# A minibinder for a Lactococcus helix-turn-helix regulator

The target was a helix-turn-helix transcriptional regulator from Lactococcus, or possibly one domain of it. Its site was a largely helical surface of hydrophobic side chains bordered by charged ones. All structures and binding effects described here came from computational prediction, not from experiments.

Target sequence: MEENSNFYLRLEELVRLSHKSNNQVERELGYPRNALNNYKGRGEPSAVRLLELASYFEVSPEFLIGKSLDKEVKSIKEIFERLNMAQRREIFELILDWILSLKESSLK

Starting binder, 83 residues: NKLSKMSIISLKFALKVLIESFKESVKELKEKGISKESYEKYKKKQKLFMDFLNLFDEEEKQKIFESEEFKEFQKEPDKILNQ

Structure prediction before any mutation:
């Protein structure tokens, strides 16, 4: 099986969670068609592309390539305090659901 | 106050990544047993997860802390293996 990089896996999930298509993200960043799909497999962006994508998704470059959560942890308090009640409840329920799945012995 | 939709999306994804990483460390303990490496990996992930939970207010934290599933999260690695 061809293995995708951490960069591509995180990019793919961020695009999915944003409810945007690859084409929409590419247009908003001024990228050519299929620019995002071309990272599949080997998944190595240029330094400039990494910084642009990290900025677009408002994550650190380190998070996007799978090296660190440190900056995300630091920013979480500010973001969390500004959530509305529906957003706060959604995050609370996500955490509780994932805690519940800790008892499972198999892959989901 | 203008909190972007993207920052909320990225917060949720970062939490998902952390929780999945913790679940992987628990699975590794169950499959391979306790080693220095697996113990340190579990404790590091446990600490990061607790740092996220401390962002909830006290009422929300109480609901999480009272769940039987969270008691599992706080167990020492050797107690995880004895289930």
């Amino acid at each position: 099986m061809e293995e995708n990089s951490n960069f591509y896996l995180r990019l793919e999930e961020l695009v999915r969670l944003s409810h945007k298509s690859n084409n929409q993200v590419e247009r908003e960043l001024g990228y050519p068609r299929n620019a995002l799909n071309n990272y599949k497999g080997r998944g190595e962006p240029s330094a400039v592309r990494l910084l642009e994508l990290a900025s677009y998704f408002e994550v650190s470059p380190e998070f996007l390539i799978g090296k660190s959560l440190d900056k995300e942890v630091k920013s979480i308090k500010e973001i969390f305090e500004r959530l509305n009640m529906a957003q706060r409840r959604e995050i609370f329920e996500l955490i509780l659901d994932w805690i519940l799945s800790l008892k499972e012995s198999s892959l989901k | 106050n203008k909190l972007s939709k993207m920052s909320i999306i990225s917060l949720k994804f970062a939490l998902k990544v952390l929780i999945e990483s913790f679940k992987e460390s628990v699975k590794e303990l169950k499959e391979k047993g306790i080693s220095k490496e697996s113990y340190e990996k579990y404790k590091k992930k446990q600490k990061l997860f607790m740092d996220f939970l401390n962002l909830f207010d006290e009422e929300e934290k109480q609901k999480i802390f009272e769940s039987e599933e969270f008691k599992e999260f706080q167990k020492e690695p050797d107690k995880i293996l004895n289930q």

Each mutant was built on, and compared with, the best binder so far, called the parent.

## Helix 1 and outlying positions

Phe13Leu replaced a helix 1 ring that lay against target Arg10, Glu13, Leu14, Leu17 and Phe63. This form was predicted to grip the target more tightly and became the parent. Leucine kept all those partners but Leu17, and binder Val17 gained target Arg10, so the helix may have settled more comfortably.

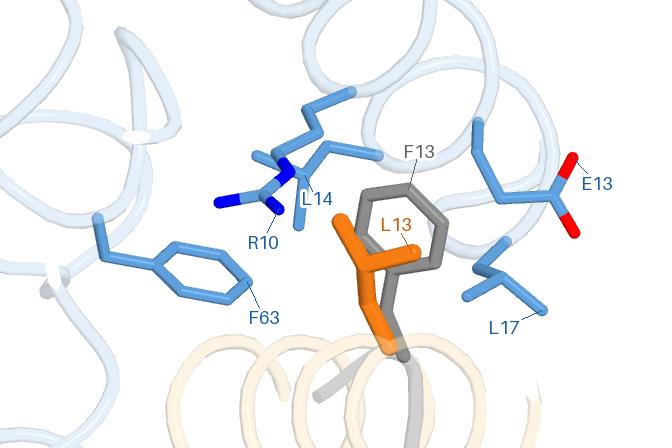
Phe13Leu beside target Arg10, Glu13, Leu14, Leu17 and Phe63, with the old side chain gray, the new one orange and target residues blue. The close-ups each come from a single predicted structure, whose polar contacts are dashed; the discussion ignores those that don't recur across predictions.

Ser10Ala and Ser38Asn changed a serine hydrogen-bonded to the backbone of target Phe57 and another with no lasting target contact. The modelled complex was about as stable as before, and the parent stayed. Alanine only grazed target residues 57 to 59, suggesting that the bond was dispensable.

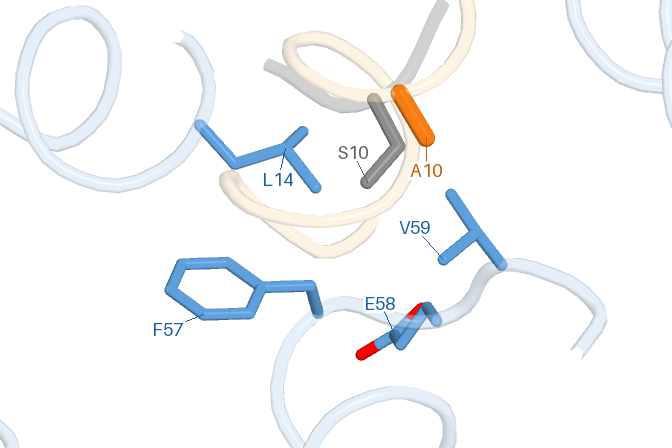
Ser10Ala near target Phe57, Glu58 and Val59.

Ser21Asn and Ser67Thr altered helix 1 and a loop, where neither serine steadily touched the target. Predicted recognition improved, and both were kept. Asn21 brushed target Leu69, while Thr67 met target Leu100. Threonine's extra methyl may have helped, but the two were not separated.

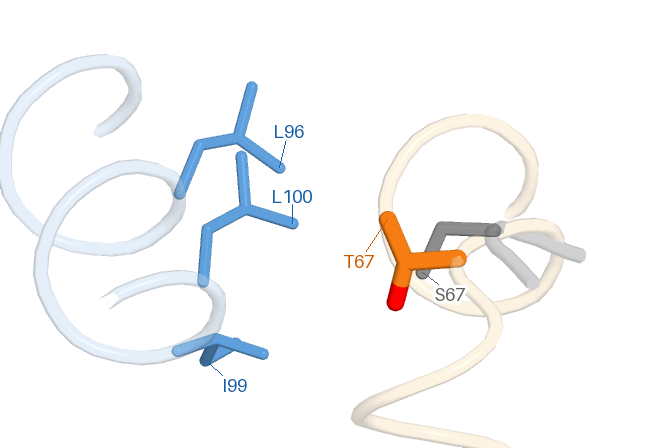
Ser67Thr near target Leu96, Ile99 and Leu100.

Leu13Ser shortened the side chain facing target Arg10, Glu13, Leu14 and Phe63. It left computed binding about where it was and was not adopted. Serine still reached Leu14 and Phe63, so bulk seemed unnecessary here.

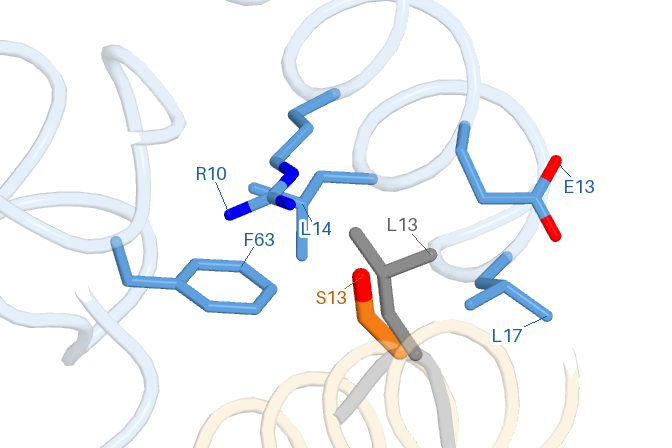
Leu13Ser beside target Arg10, Glu13, Leu14 and Phe63.

## Around target Trp98 and the neighbouring surface

Ile19Leu changed a helix 1 residue resting on target Ile95 and Trp98. This form was predicted to hold the target far more tightly and became the parent. Leu19 gave up Ile95 but stayed against Trp98 and made a backbone hydrogen bond to it, while binder Phe22 and Phe49 also reached the ring. Leucine branches farther from the backbone and favors helices more than isoleucine, which may have improved the fit.

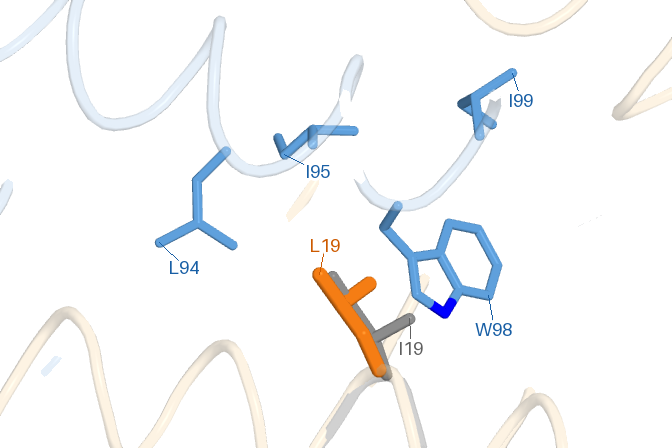
Ile19Leu beside target Ile95, Trp98 and Ile99.

Ile9Phe, Phe49Tyr and Leu53Glu came together. Ile9 had touched target Leu17 and Ser18, Phe49 had touched target Trp98, and Leu53 had skimmed target Ile95. The complex was predicted to be far less stable, and the set was dropped. The binder could not be placed reliably, so added bulk or charge near hydrophobic surfaces was only a possible cause.

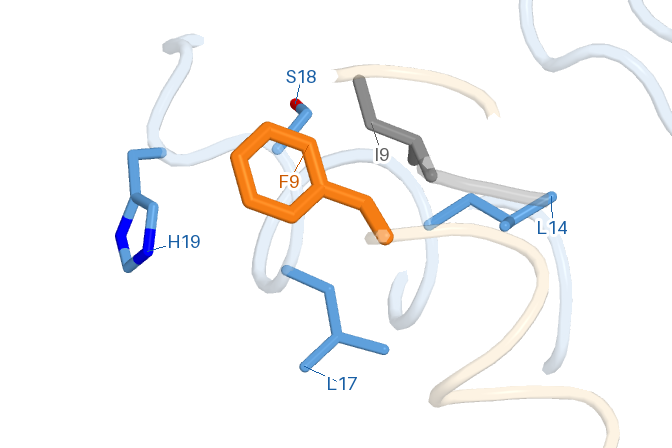
Ile9Phe near target Leu14, Leu17 and Ser18.

Lys16Tyr, Leu19Glu and Glu60Asn replaced, respectively, a salt bridge partner of target Glu13, the leucine against target Trp98, and a salt bridge partner of target Arg88. Predicted recognition was far poorer, and the parent stayed. Both bridges vanished and Glu19 put a charge against the tryptophan, any of which could have been costly.

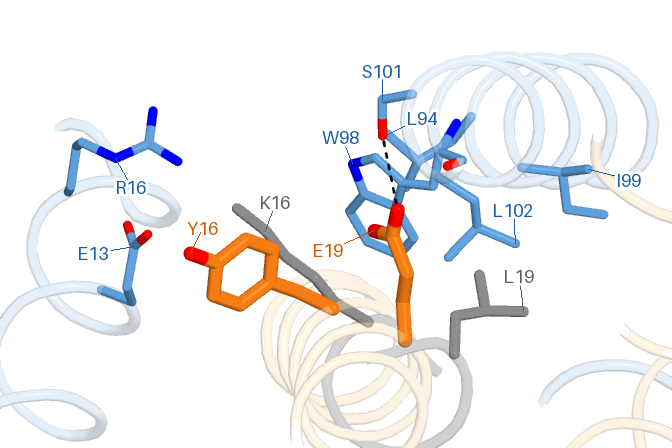
Lys16Tyr and Leu19Glu near target Glu13, Arg16 and Trp98.

Asp57Thr changed a loop residue in marginal contact with target Arg88. Computed binding hardly moved, and it was not kept. Threonine was equally peripheral, suggesting that the acid had contributed little.

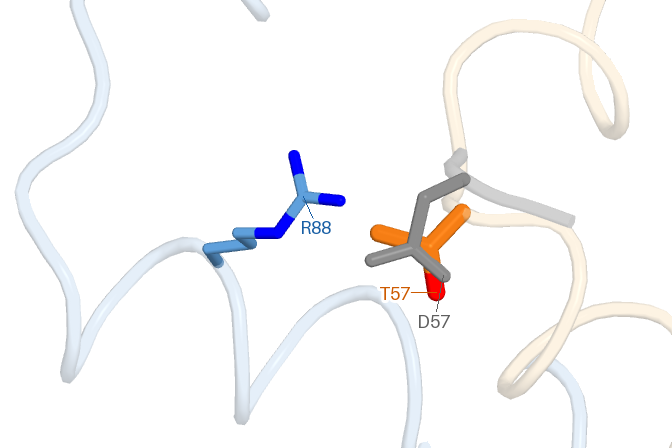
Asp57Thr near target Arg88.

## Along helix 1 and the supporting helices

Leu13Tyr enlarged the residue lying against target Arg10, Glu13, Leu14 and Phe63. The predicted grip was about the same, so leucine remained. Tyrosine added target Leu17, showing that a ring could fit here, though without evident benefit.

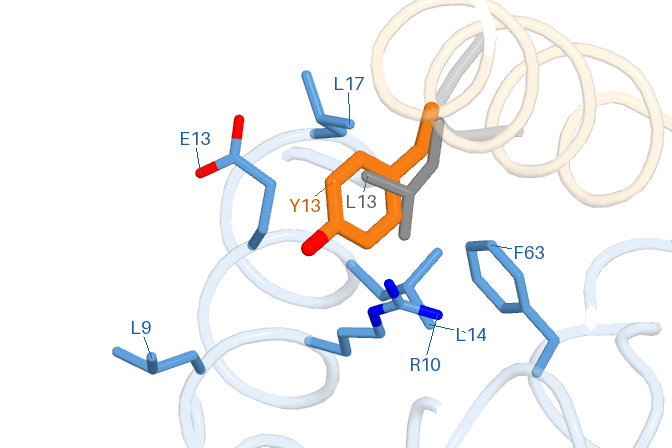
Leu13Tyr beside target Arg10, Glu13, Leu14, Leu17 and Phe63.

Ser4Asn, Lys12Ile and Phe73His were combined. Ser4 had hydrogen-bonded to target Glu58, Lys12 had paired with target Glu90 while lying along Ile91 and Leu94, and Phe73 had touched target Trp98 and Leu102. The modelled complex was less stable, and the set was discarded. The hydrogen bond and salt bridge were lost, Ile12 retained only Leu94, and His73 only Leu102. The cost may have been shared.

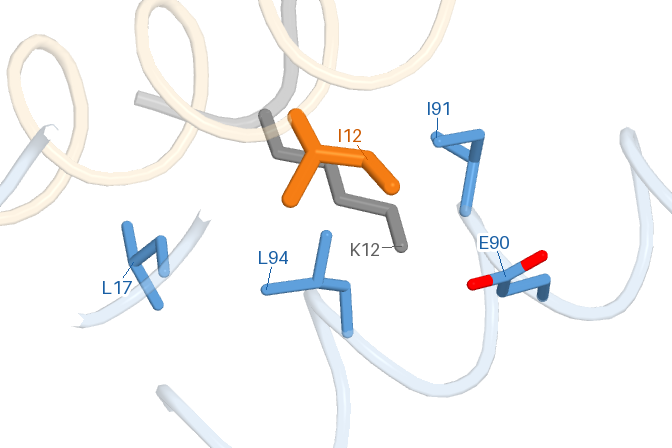
Lys12Ile near target Glu90, Ile91 and Leu94.

Lys23Phe, Lys63Ile and Phe70Tyr changed residues touching target Leu102, target Phe92, and target Trp98 and Ile99, respectively. Predicted recognition roughly equalled the parent's, and none was retained. Phe23 gained target Ile99 and Ile63 gained target Leu96, but Trp98 lost its contacts with binder positions 22 and 70 and its hydrogen bond with Leu19. Gains and losses may have cancelled.

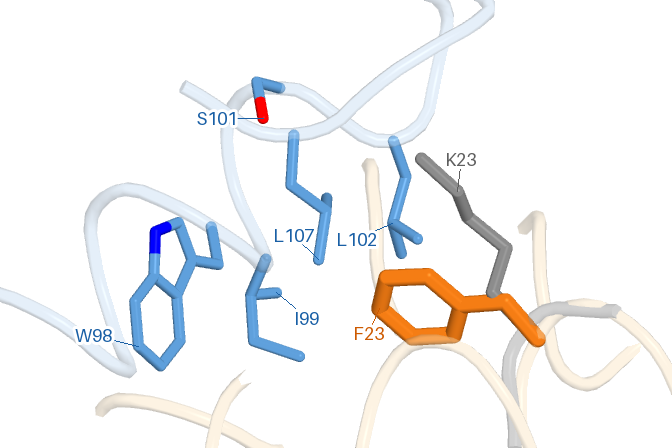
Lys23Phe near target Trp98, Ile99 and Leu102.

Ser10Trp, Leu18Gln and Lys23Ser replaced residues that met the target's Phe57 backbone, Leu69 and Leu102, respectively. Computed binding shifted very unfavorably, and the parent stayed. Trp10 lay instead against target Phe63, Ser75 and Ile79, Gln18 made only faint contacts, and Ser23 hydrogen-bonded to target Trp98. Several contacts near the binder's N-terminus disappeared, perhaps displaced by the large ring, although it was not tested alone.

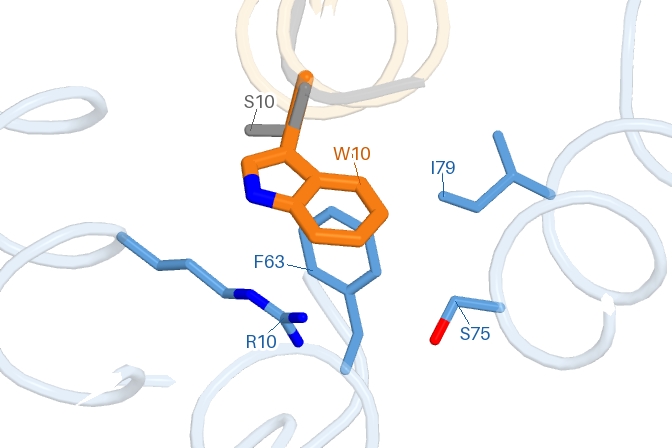
Ser10Trp near target Phe63, Ser75 and Ile79, with the old binder laid onto the new pose.

Lys27Glu reversed a helix 1 charge that had no lasting target contact. This form was predicted to grip about as tightly and was not taken forward. Glutamate likewise stayed clear of the target, which probably explained the indifference.

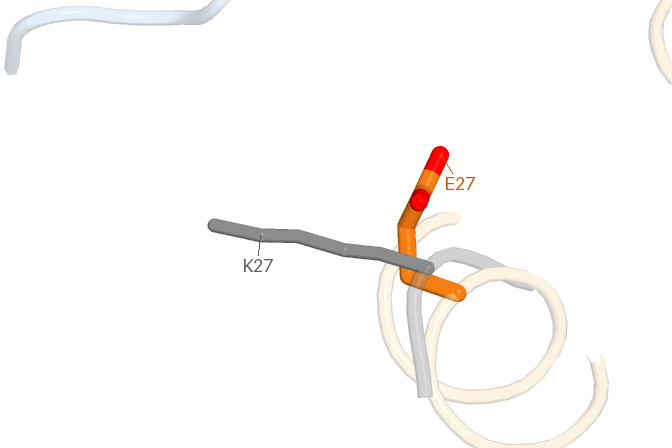
Lys27Glu, with no target residue close enough to be drawn.

Ser7Leu, Leu11Met and Leu13Tyr came together. Ser7 had hydrogen-bonded to target Glu58, Leu11 had nestled among target Ile76, Ile79 and Ile91, and Leu13 had faced the patch around target Leu14. The complex was predicted to be far less stable, and the set was dropped. The binder shifted: Leu7 met target Ile79 and Arg82, Met11 added target Phe80 and Leu83, and Tyr13 moved to target Asn6 and Leu9. Since tyrosine alone had been neutral, another substitution or the combination was probably responsible.

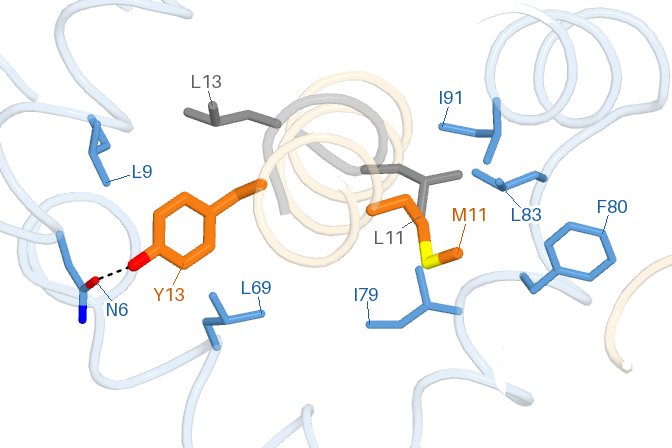
Leu11Met and Leu13Tyr near target Asn6, Leu9, Ile79, Phe80 and Ile91.

Ser4Thr, Leu15Ile and Leu19Ile put beta-branched residues at positions touching target Glu58, Ile91 and Trp98, respectively. Predicted recognition was far poorer, and the parent stayed. Thr4 kept its hydrogen bond, and both isoleucines lay against target Ile95 and Trp98. Undoing Ile19Leu was a likely contributor, though the other two may have mattered.

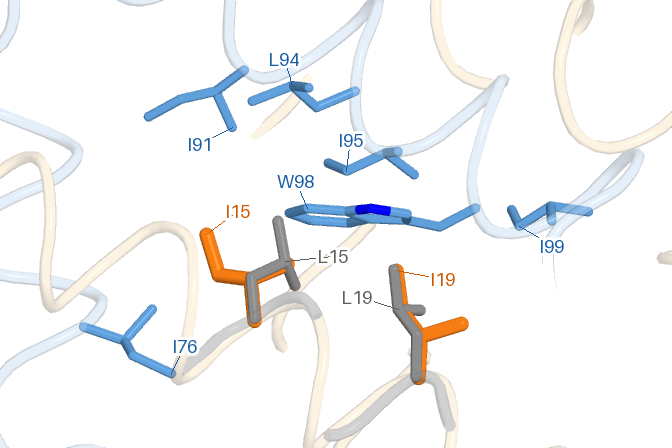
Leu19Ile and Leu15Ile near target Ile91, Ile95 and Trp98.

## The rim and central groove

Ile9Leu and Glu69Asp changed a residue against target Leu17 and Ser18 and a helix 4 residue against target Ile99 and Lys103. Computed binding fell sharply, and neither was kept. Both retained their partners, and only binder Phe70 lost target Ile99, so the contacts did little to explain the fall.

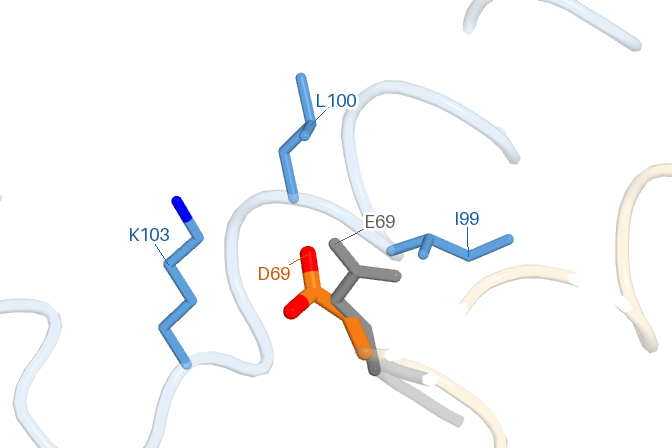
Glu69Asp near target Ile99, Leu100 and Lys103.

Leu13Phe restored the original ring opposite target Arg10, Glu13, Leu14 and Phe63. This form was predicted to grip far less tightly, so leucine stayed. The ring traded target Leu14 for Leu17, binder Ile9 lost target Ser18, and binder Val17 lost target Arg10. Helix 1 may have sat less well, but size alone was no explanation, given the tolerance of tyrosine.

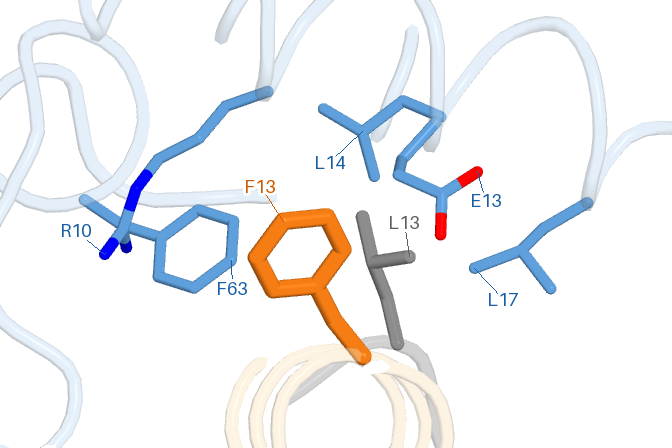
Leu13Phe beside target Arg10, Glu13, Leu14, Leu17 and Phe63.

Leu55Met changed a helix 2 residue lying against target Lys77 and Phe80. The modelled complex was about as stable, and the parent stayed. Methionine kept both partners and added a backbone hydrogen bond to target Arg88, so either hydrophobic side chain appeared adequate.

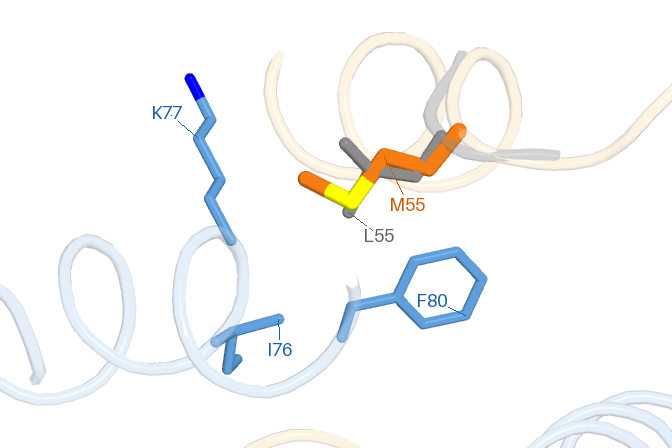
Leu55Met beside target Ile76, Lys77 and Phe80.

Leu11Met, Lys27Glu and Gln46Lys changed the residue among target Ile76, Ile79 and Ile91 and two without lasting target contacts. Predicted recognition improved, and all three were kept. Met11 held the same partners, while Glu27 and Lys46 stayed off the target. Flexible methionine may have fitted the groove better, but the contacts did not show why the set helped, and Leu11Met was never tested alone.

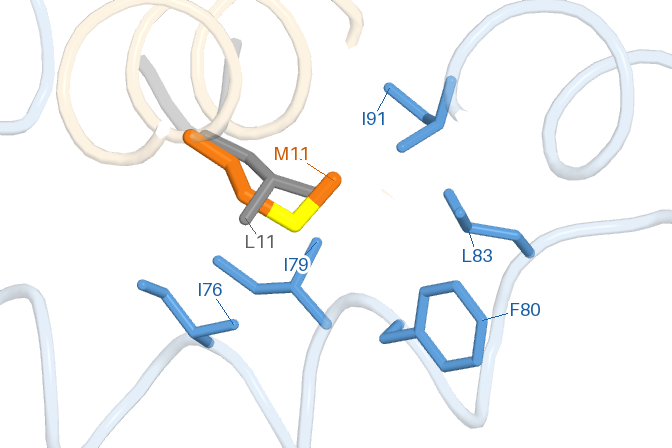
Leu11Met among target Ile76, Ile79, Phe80 and Ile91.

## The resulting binder

That mutant was the best overall, with a confidently modelled interface and far better predicted binding than the start. It carried Leu11Met, Phe13Leu, Ile19Leu, Ser21Asn, Lys27Glu, Gln46Lys and Ser67Thr.

Final sequence: NKLSKMSIISMKLALKVLLENFKESVEELKEKGISKESYEKYKKKKKLFMDFLNLFDEEEKQKIFETEEFKEFQKEPDKILNQ

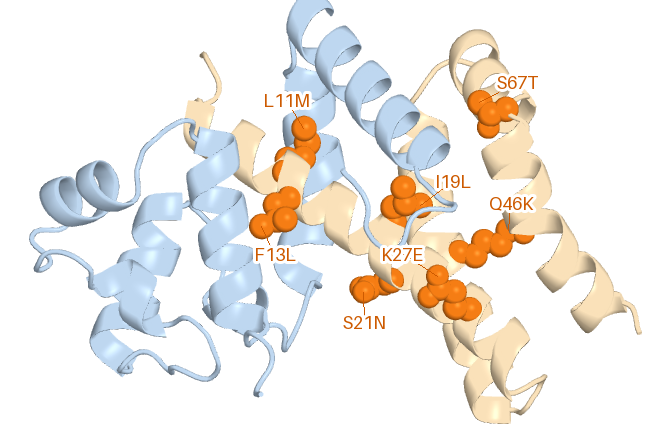
The final complex, with the target pale blue, the binder pale orange and side chains that differ from the start as orange spheres.

## What the target favored

The predictions favored a hydrophobic face on binder helix 1. Leu19 beside target Trp98 and Leu13 against target Leu14 and Phe63 had the clearest support, although position 13 also tolerated serine and tyrosine. Met11 sat among the target's isoleucines, and Ile9 covered target Leu17. Binder Phe52, Leu55, Phe56, Ile64 and Phe70 extended the nonpolar cover across target Phe80, Phe92, Ile95 and Ile99.

At the edges, the favored designs kept salt bridges from binder Lys12, Lys16 and Glu60 to target Glu90, Glu13 and Arg88, though none was tested separately. Positions 27 and 57 tolerated a change of charge.

The predictions argued against phenylalanine at 13 and isoleucine at 19. Less certainly, because these came only in combinations, they disfavored replacing Ile9, putting leucine at 7 or tryptophan at 10, and placing acids at 19 or 53. Extra contacts alone were no guarantee of better predicted binding.